Reshaping a minibinder for the helicase inhibitor G39P

A tyrosine, its broad ring set beside a lysine and an alanine on the same helix, is the landmark of this binding site. It belongs to the target, a replicative helicase inhibitor G39P N-terminal domain-containing protein from Geobacillus, possibly represented here by just one domain.

Target sequence: MTKKETALLLKHIYALYPNNFPIDEDVLPAMIETWTEVLKDRKYEEIFERLVQYAKENRFPPTPADLCYKEIKPPYFEEYVHDPNAGEDW

Starting minibinder, 66 residues: MSWKEFIKKMEDFVKEQGIDLYEGDEELVIIFLRYLIIGHKSGDYEKAFKEFAKEIREYLEKKANS

Predicted complex (target, then binder):
Amino acid sequence: MTKKETALLLKHIYALYPNNFPIDEDVLPAMIETWTEVLKDRKYEEIFERLVQYAKENRFPPTPADLCYKEIKPPYFEEYVHDPNAGEDW
Amino acid sequence: MSWKEFIKKMEDFVKEQGIDLYEGDEELVIIFLRYLIIGHKSGDYEKAFKEFAKEIREYLEKKANS
Repeated sequence: MTKKETALLLKHIYALYPNNFPIDEDVLPAMIETWTEVLKDRKYEEIFERLVQYAKENRFPPTPADLCYKEIKPPYFEEYVHDPNAGEDW
Repeated sequence: MSWKEFIKKMEDFVKEQGIDLYEGDEELVIIFLRYLIIGHKSGDYEKAFKEFAKEIREYLEKKANS
């Protein structure tokens, strides 16, 4: 993810959790840099879909780790439960 | 004015300027997020929106003069 995509993600999180997301306008650049480093190898569209699903079940804002999806590798797992398209519905 | 109405008012303003927030640069998104925070913390959405609109206009003037 780019810094701009991270800023978009943080905007969505703040809109969902304005009372519980401890973000200050003075620390936004540092927060964007840190979140971008953790999420740099991820795709924005997939992380955003993860945020939507997370928000259905959780009252408190996510950490970057909460949004990192886990890929199920076919040789060792049943794909029925982990359909690659399941994120489109969340 | 509610939180959701405030967010929509800011989104509508950006769109009226001919800007797509998702295609804009990082600076634009930071301005948007900053004023969400300011509006929420102050509880005065009308004042926060007024200052947001002013900063968006200054951003656009800066980009046009670059």

All structures here are computed, so every binding effect is a prediction and none is a measurement.

The binder starts with its second helix lying across target Lys11 and Tyr14, while its first helix reaches target Ala15 and the connecting loop meets target Lys4 and Leu8. Mutations always refer to the binder. Each variant is built on the working design, meaning the best so far, and is compared with it.

Judge the L36M variant: does binding to the target drop?

Prediction: No, it climbs. In the binder's second helix, Leu36 touches only target Tyr14, whereas methionine also reaches target Lys11 and Ala15. The longer, unbranched chain seems to fit this surface better, even though binder Ile7 loses contact with target Ala15. L36M enters the working design.

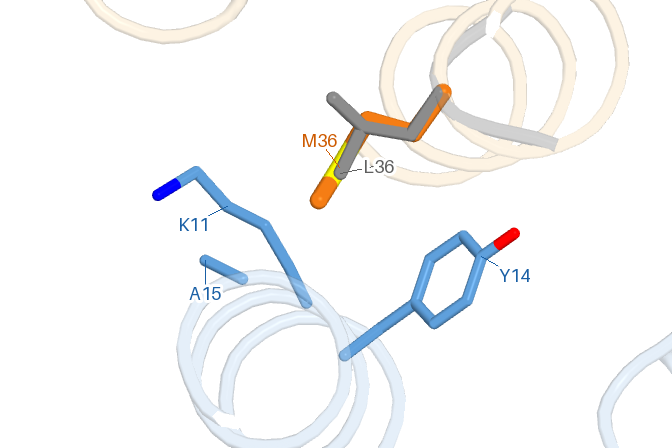
L36M is shown near target Lys11, Tyr14 and Ala15, with the old binder laid onto the new pose, the old side chain gray, the new one orange and target residues blue. Only one of the repeated predictions is pictured each time, with dashes for its possible hydrogen bonds; the description keeps to bonds found in a majority of the models.

Does the L33M+M36I variant bind the target less well than the working design?

Prediction: Yes, far less well. Binder Leu33, in the second helix, rests against target Ala7, Leu10, Lys11 and Leu28, and methionine there loses Ala7. Isoleucine at binder position 36 loses target Ala15, perhaps because it is shorter and branches near the backbone. A salt bridge gained between binder Lys41 and target Glu25 apparently cannot compensate. Neither mutation is kept.

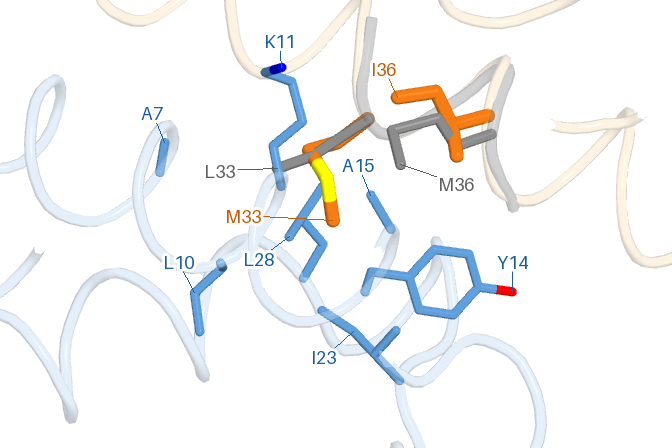
L33M+M36I is shown with target Ala7, Lys11, Tyr14, Ala15 and Leu28.

For binding to the target, is the V29Y+L33M variant an upgrade or a downgrade?

Prediction: Neither; a sideways move. Tyrosine at position 29 of the binder's second helix keeps valine's contacts with target Ala7 and Leu8 and adds Lys4, while binder Met33 retains all of leucine's partners. However, the binder loop loses its backbone hydrogen bonds to target Lys4, so gains and losses may cancel. The working design stays as it is.

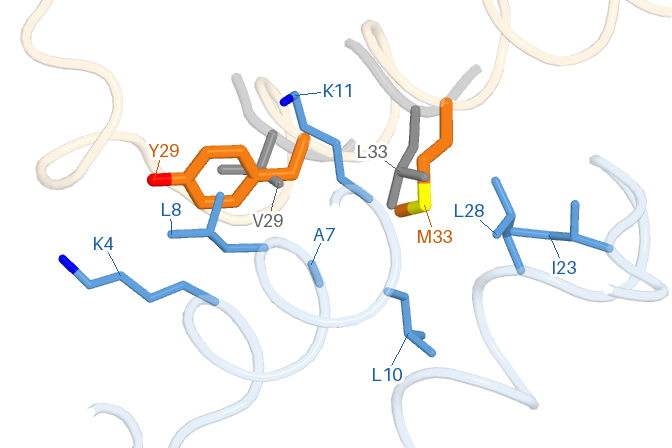
V29Y+L33M appears beside target Lys4, Ala7, Leu8, Lys11 and Leu28.

Weaker or stronger: the binder with F32M+L33A?

Prediction: Weaker. Methionine at binder position 32 lies against target Lys11, as phenylalanine does. Next door, alanine keeps only that lysine, giving up leucine's contacts with target Ala7, Leu10 and Leu28. An underfilled hydrophobic patch is the likely cost, though the two mutations are not tested separately. Both are discarded.

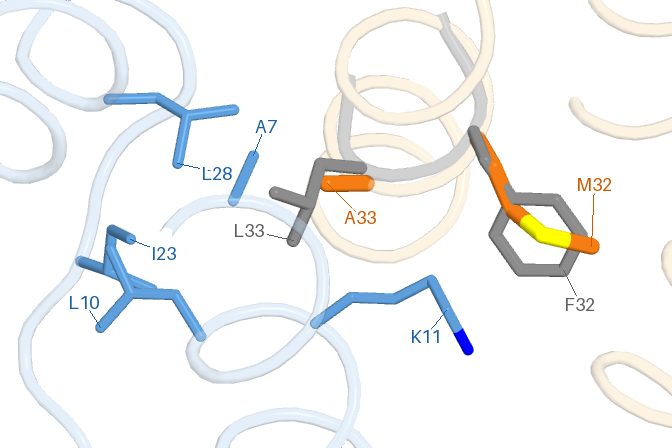
F32M+L33A is drawn with target Ala7, Leu10, Lys11 and Leu28.

Judge the E11L+E26A+R34H+M36K variant: does binding drop?

Prediction: Yes, it drops steeply. No reliable bound arrangement emerges, leaving only the old contacts as clues. Binder Glu11, in the first helix, forms a salt bridge with target Lys11 that leucine cannot make, and M36K puts a positive charge near the same lysine. The contacts of binder Glu26 with target Lys3 and Lys4, and of binder Arg34 with target Glu25, are also at risk. Nothing carries forward.

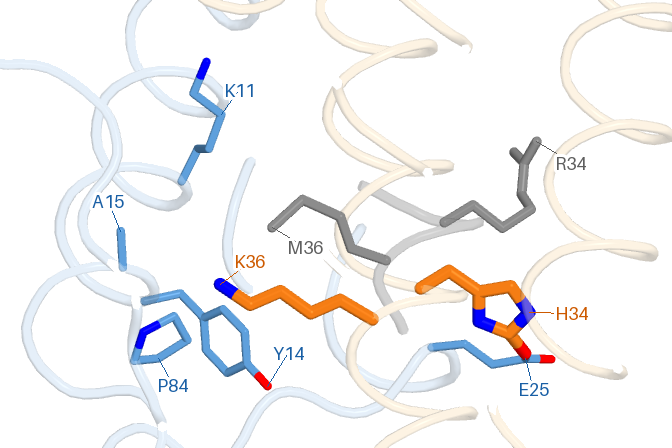
M36K+R34H is shown with target Lys11, Tyr14, Ala15 and Glu25.

Does the K4M+K9R+I30V+L33I variant bind less well than the working design?

Prediction: No, it binds better. Binder positions 4 and 9, in the first helix, start without steady target contacts; Met4 now grazes target Ala15 and Arg9 remains uninvolved. In the second helix, binder Val30 only brushes target Leu28 and Ile32, where isoleucine sits firmly against Ile32. Binder Ile33 keeps target Ala7, Lys11 and Leu28 but loses Leu10. These contacts do not explain the gain. All four mutations join the working design.

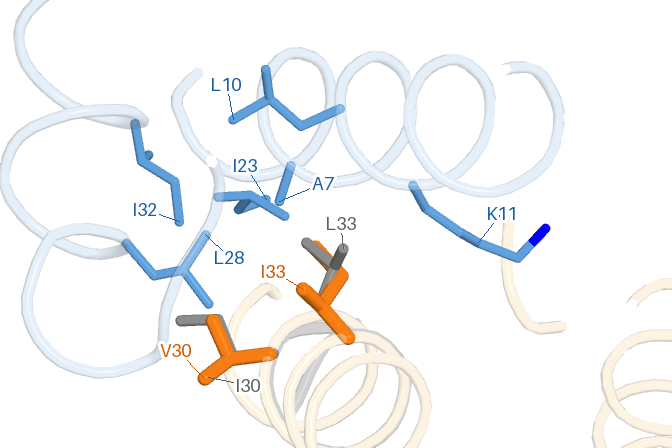
I30V+L33I appears with target Ala7, Leu10, Lys11, Leu28 and Ile32.

For binding, is the Y22F+I37E variant an upgrade or a downgrade?

Prediction: A downgrade. Without its hydroxyl, binder loop residue 22 loses its hydrogen bond to target His12, and the ring meets target Tyr44 instead. Binder Ile37, in the second helix, spans target Tyr14, Ile23, Asp24 and Glu25; glutamate keeps only Tyr14 and brings a like charge close to Asp24. Binder Lys41 also loses its salt bridge to that aspartate. Either mutation could be responsible, and neither stays.

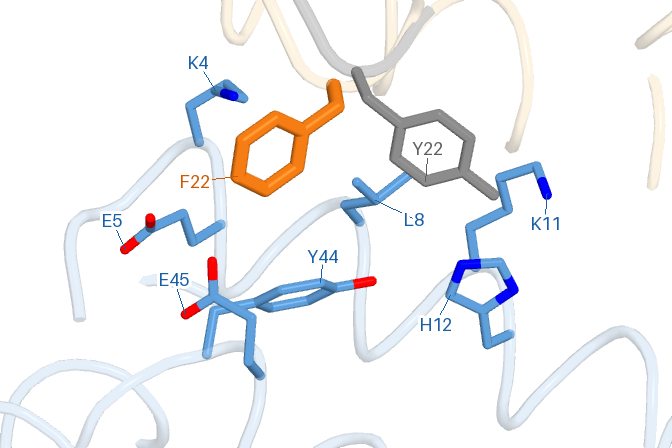
Y22F is drawn among target Lys4, Leu8, His12 and Tyr44.

Weaker or stronger: the binder with E26D+R34K?

Prediction: Weaker. Both second-helix mutations preserve charge. Binder Asp26 still touches target Lys4, and binder Lys34 keeps arginine's contact with target Glu25 while gaining a salt bridge to it. Elsewhere, binder Tyr22 shifts its packing from target His12 to Tyr44, and binder Ile37 leaves target Glu25. The cause is unclear, but an extra salt bridge evidently guarantees nothing. The pair is set aside.

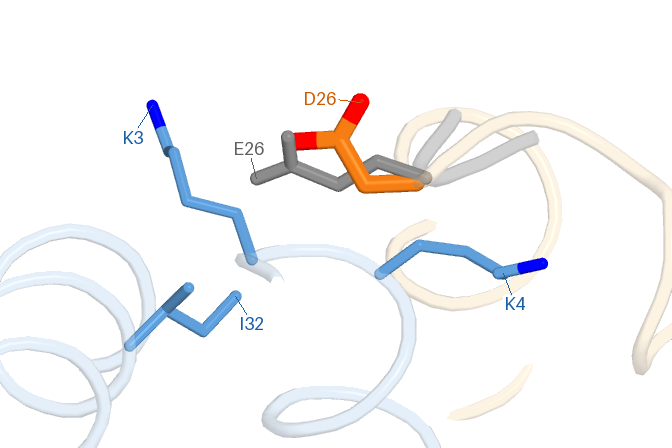
E26D is shown near target Lys3, Lys4 and Ile32.

Judge the H40K variant: does binding to the target drop?

Prediction: No, it holds steady. Binder His40, late in the second helix, touches target Tyr14 and Pro18 and forms hydrogen bonds to Asn19 and the Pro18 backbone. Lysine retains the packing against Pro18 and the bond to Asn19, which appears sufficient at this target loop. The working design keeps histidine.

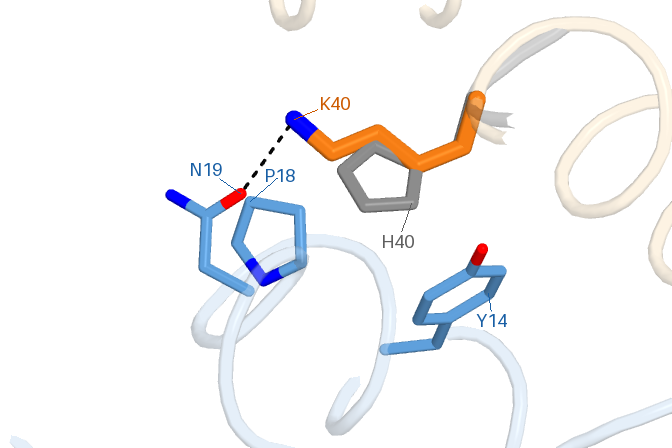
H40K appears beside target Tyr14, Pro18 and Asn19.

Does the F32L variant bind less well than the working design?

Prediction: No, about as well. Leucine replaces phenylalanine against target Lys11, and binder Ile7 regains contact with target Ala15. Lysine has a long hydrocarbon stem beneath its charged tip, and either nonpolar side chain can plausibly cover it. Binder Phe32 stays.

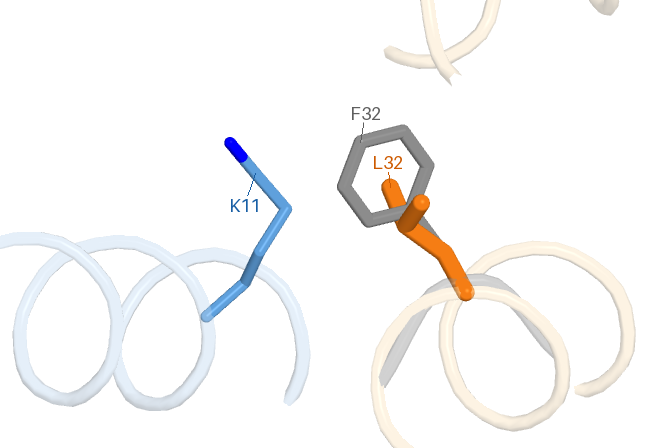
F32L is shown next to target Lys11.

For binding, is the E26Q variant an upgrade or a downgrade?

Prediction: Neither; it comes out about level. Binder Glu26 leans on target Lys4. Glutamine does too and adds target Lys3, while binder Val29 also reaches target Lys4. Since a neutral side chain of similar length serves, the negative charge seems dispensable despite the nearby lysines. The mutation is not adopted.

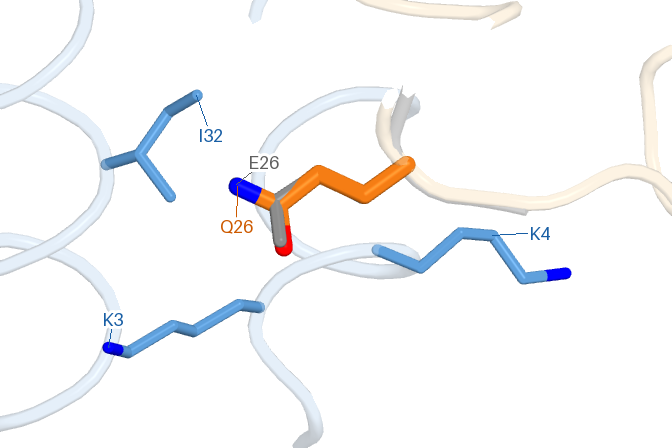
E26Q is drawn with target Lys3, Lys4 and Ile32.

Weaker or stronger: the binder with W3L+I33E?

Prediction: Much weaker. Binder Trp3, in the first helix, covers target Tyr14, Ala15 and Pro18 and forms a hydrogen bond to the Ala15 backbone. Leucine loses both links to Ala15, and binder Met36 parts from that alanine too. Binder Glu33 keeps isoleucine's partners and adds a hydrogen bond to the backbone of target Lys11, but placing a charge on a hydrophobic patch is probably costly. Both mutations may contribute, and both are dropped.

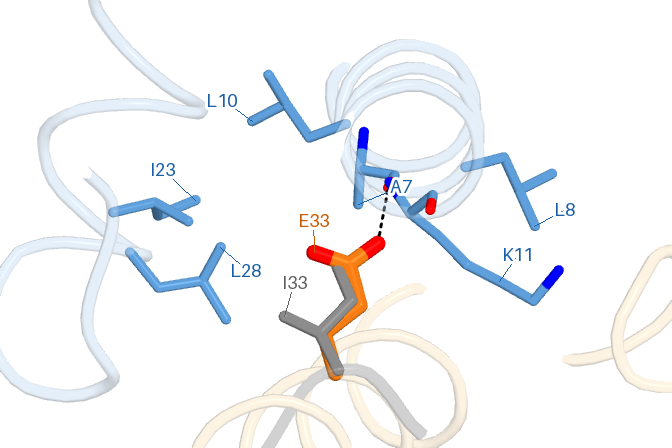
I33E appears among target Ala7, Leu10, Lys11 and Leu28.

Judge the L21D+V29N+I38T+K41P variant: does binding drop?

Prediction: Yes, it falls sharply. The variant cannot be placed on the target with confidence. In the working design, binder Leu21 lies against target Lys11 and binder Val29 against target Ala7 and Leu8, and both become polar. Binder Ile38 only skims target Glu25. Proline cannot replace the salt bridge from binder Lys41 to target Asp24, and may also distort the helix. The blame cannot be divided, and none is kept.

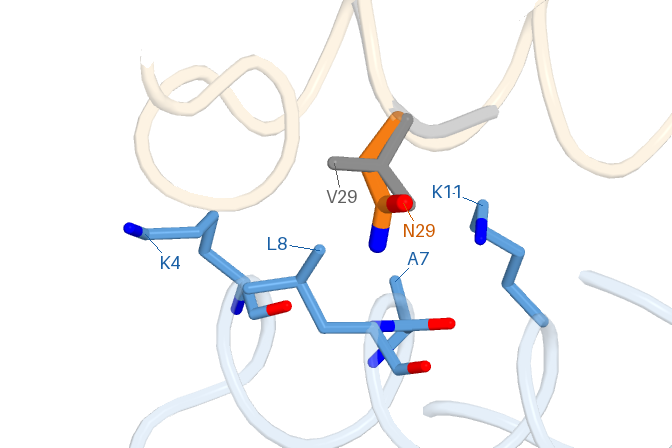
V29N is shown near target Lys4, Ala7, Leu8 and Lys11, with the variant laid onto the earlier design's pose.

Does the K41R variant bind less well than the working design?

Prediction: No, about equally well. Lysine and arginine at this second-helix position both form a salt bridge with target Asp24, suggesting that either positive group will do. The working design retains lysine.

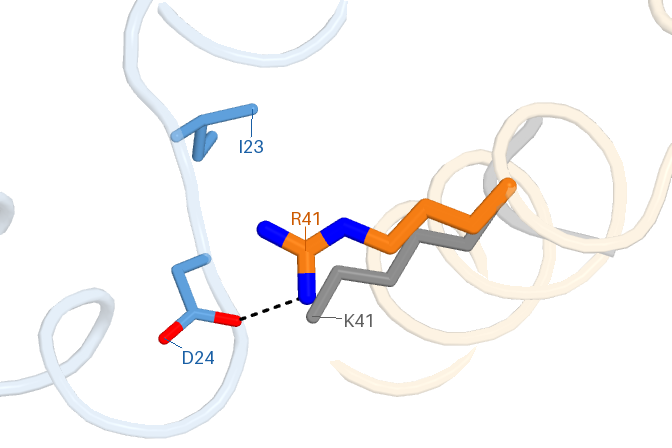
K41R is drawn beside target Ile23 and Asp24.

For binding to the target, is the D20S+Y22W variant an upgrade or a downgrade?

Prediction: An upgrade. Tryptophan at binder loop position 22 keeps the backbone hydrogen bond to target Lys4 and the contact with Leu8, while exchanging target His12 for Glu5 and Tyr44. Its larger ring may cover this surface better. Binder position 20 has no steady target contact before or after, but serine could affect the loop's shape, so the credit belongs to the pair. Both enter the working design.

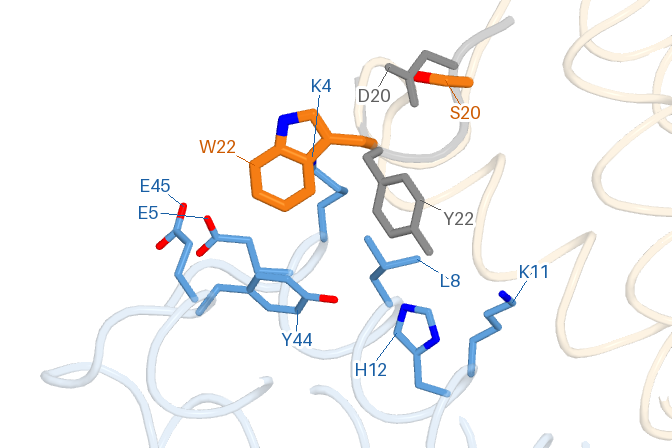
D20S+Y22W appears with target Lys4, Glu5, Leu8, His12 and Tyr44.

Weaker or stronger: the binder with W22I+G24Y+E26D+I33Q?

Prediction: Much weaker. With no dependable model of this complex, any explanation rests on the old contacts. The binder loses its large ring against target Glu5, Leu8 and Tyr44, and a flexible loop glycine beside target Lys4 becomes bulky. Binder residue 26 shortens near target Lys3 and Lys4, while binder residue 33 turns polar opposite target Lys11 and Leu28. Any of these could hurt, and the working design is unchanged.

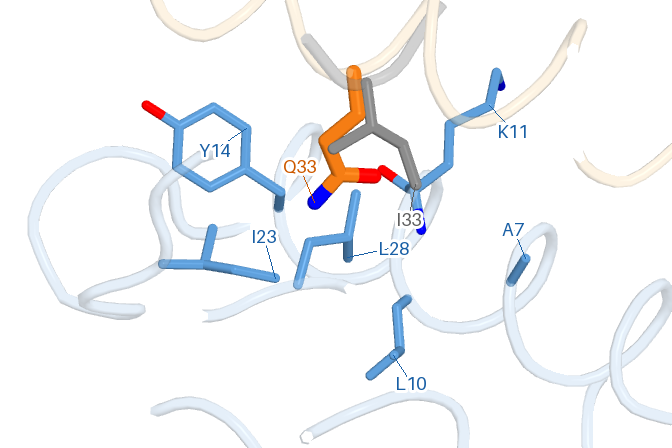
I33Q is shown with target Ala7, Lys11, Tyr14 and Leu28.

Judge the F32K variant: does binding drop?

Prediction: Yes, it drops. Like phenylalanine, binder Lys32 touches target Lys11, but it brings two positive charges together. Binder Leu21 loses contact with that target lysine, and binder Trp22 loses target Glu5 and its backbone bond to target Lys4, although binder Gly24 gains such a bond. Because leucine is tolerated here, repulsion is a likelier cause than the missing ring. Phenylalanine stays.

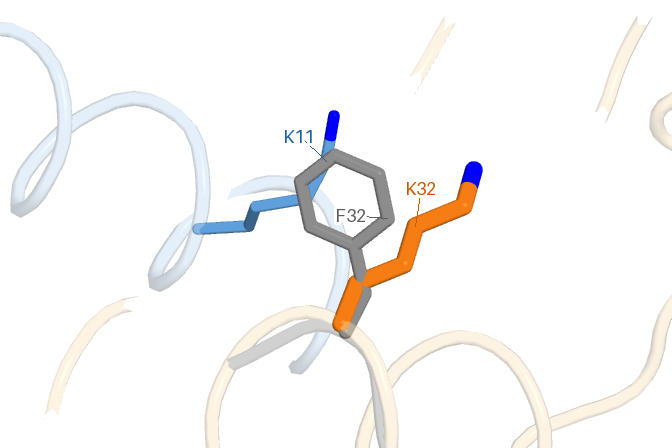
F32K is drawn next to target Lys11.

The best design overall carries K4M+K9R+D20S+Y22W+I30V+L33I+L36M. It is predicted to bind far better than the starting design, with a confidently modeled interface.

Final sequence: MSWMEFIKRMEDFVKEQGISLWEGDEELVVIFIRYMIIGHKSGDYEKAFKEFAKEIREYLEKKANS

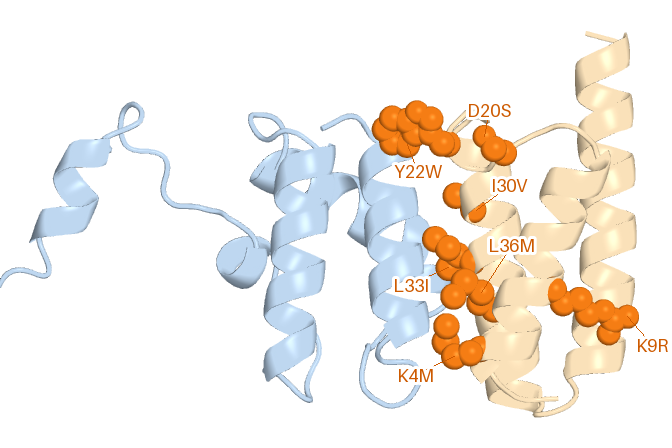
The whole final complex is shown with the target pale blue, the binder pale orange and the side chains that differ from the start as orange spheres.

What does this target want from a binder? The predictions favor a nonpolar helix face around target Lys11 and Tyr14, built from binder positions 29, 32, 33, 36 and 37. Methionine at 36 has the clearest support, being the only improvement made alone. Binder position 32 accepts phenylalanine or leucine, 33 appears to suit a sizable hydrophobic residue, and the best design retains Val29 and Ile37. Large rings flank this face: binder Trp3 at target Tyr14, Ala15 and Pro18, and binder Trp22 at target Glu5, Leu8 and Tyr44.

Around the edge, the favored design pairs binder Glu11 with target Lys11 and binder Arg34 with target Glu25. The predictions allow glutamate or glutamine at binder position 26, histidine or lysine at 40, and lysine or arginine at 41. They argue against a positive charge beside target Lys11. Less certainly, since those mutations come in groups, they also disfavor a negative charge near target Asp24, a tiny or polar residue at binder position 33, proline in the second helix, and aliphatic replacements for either flanking tryptophan.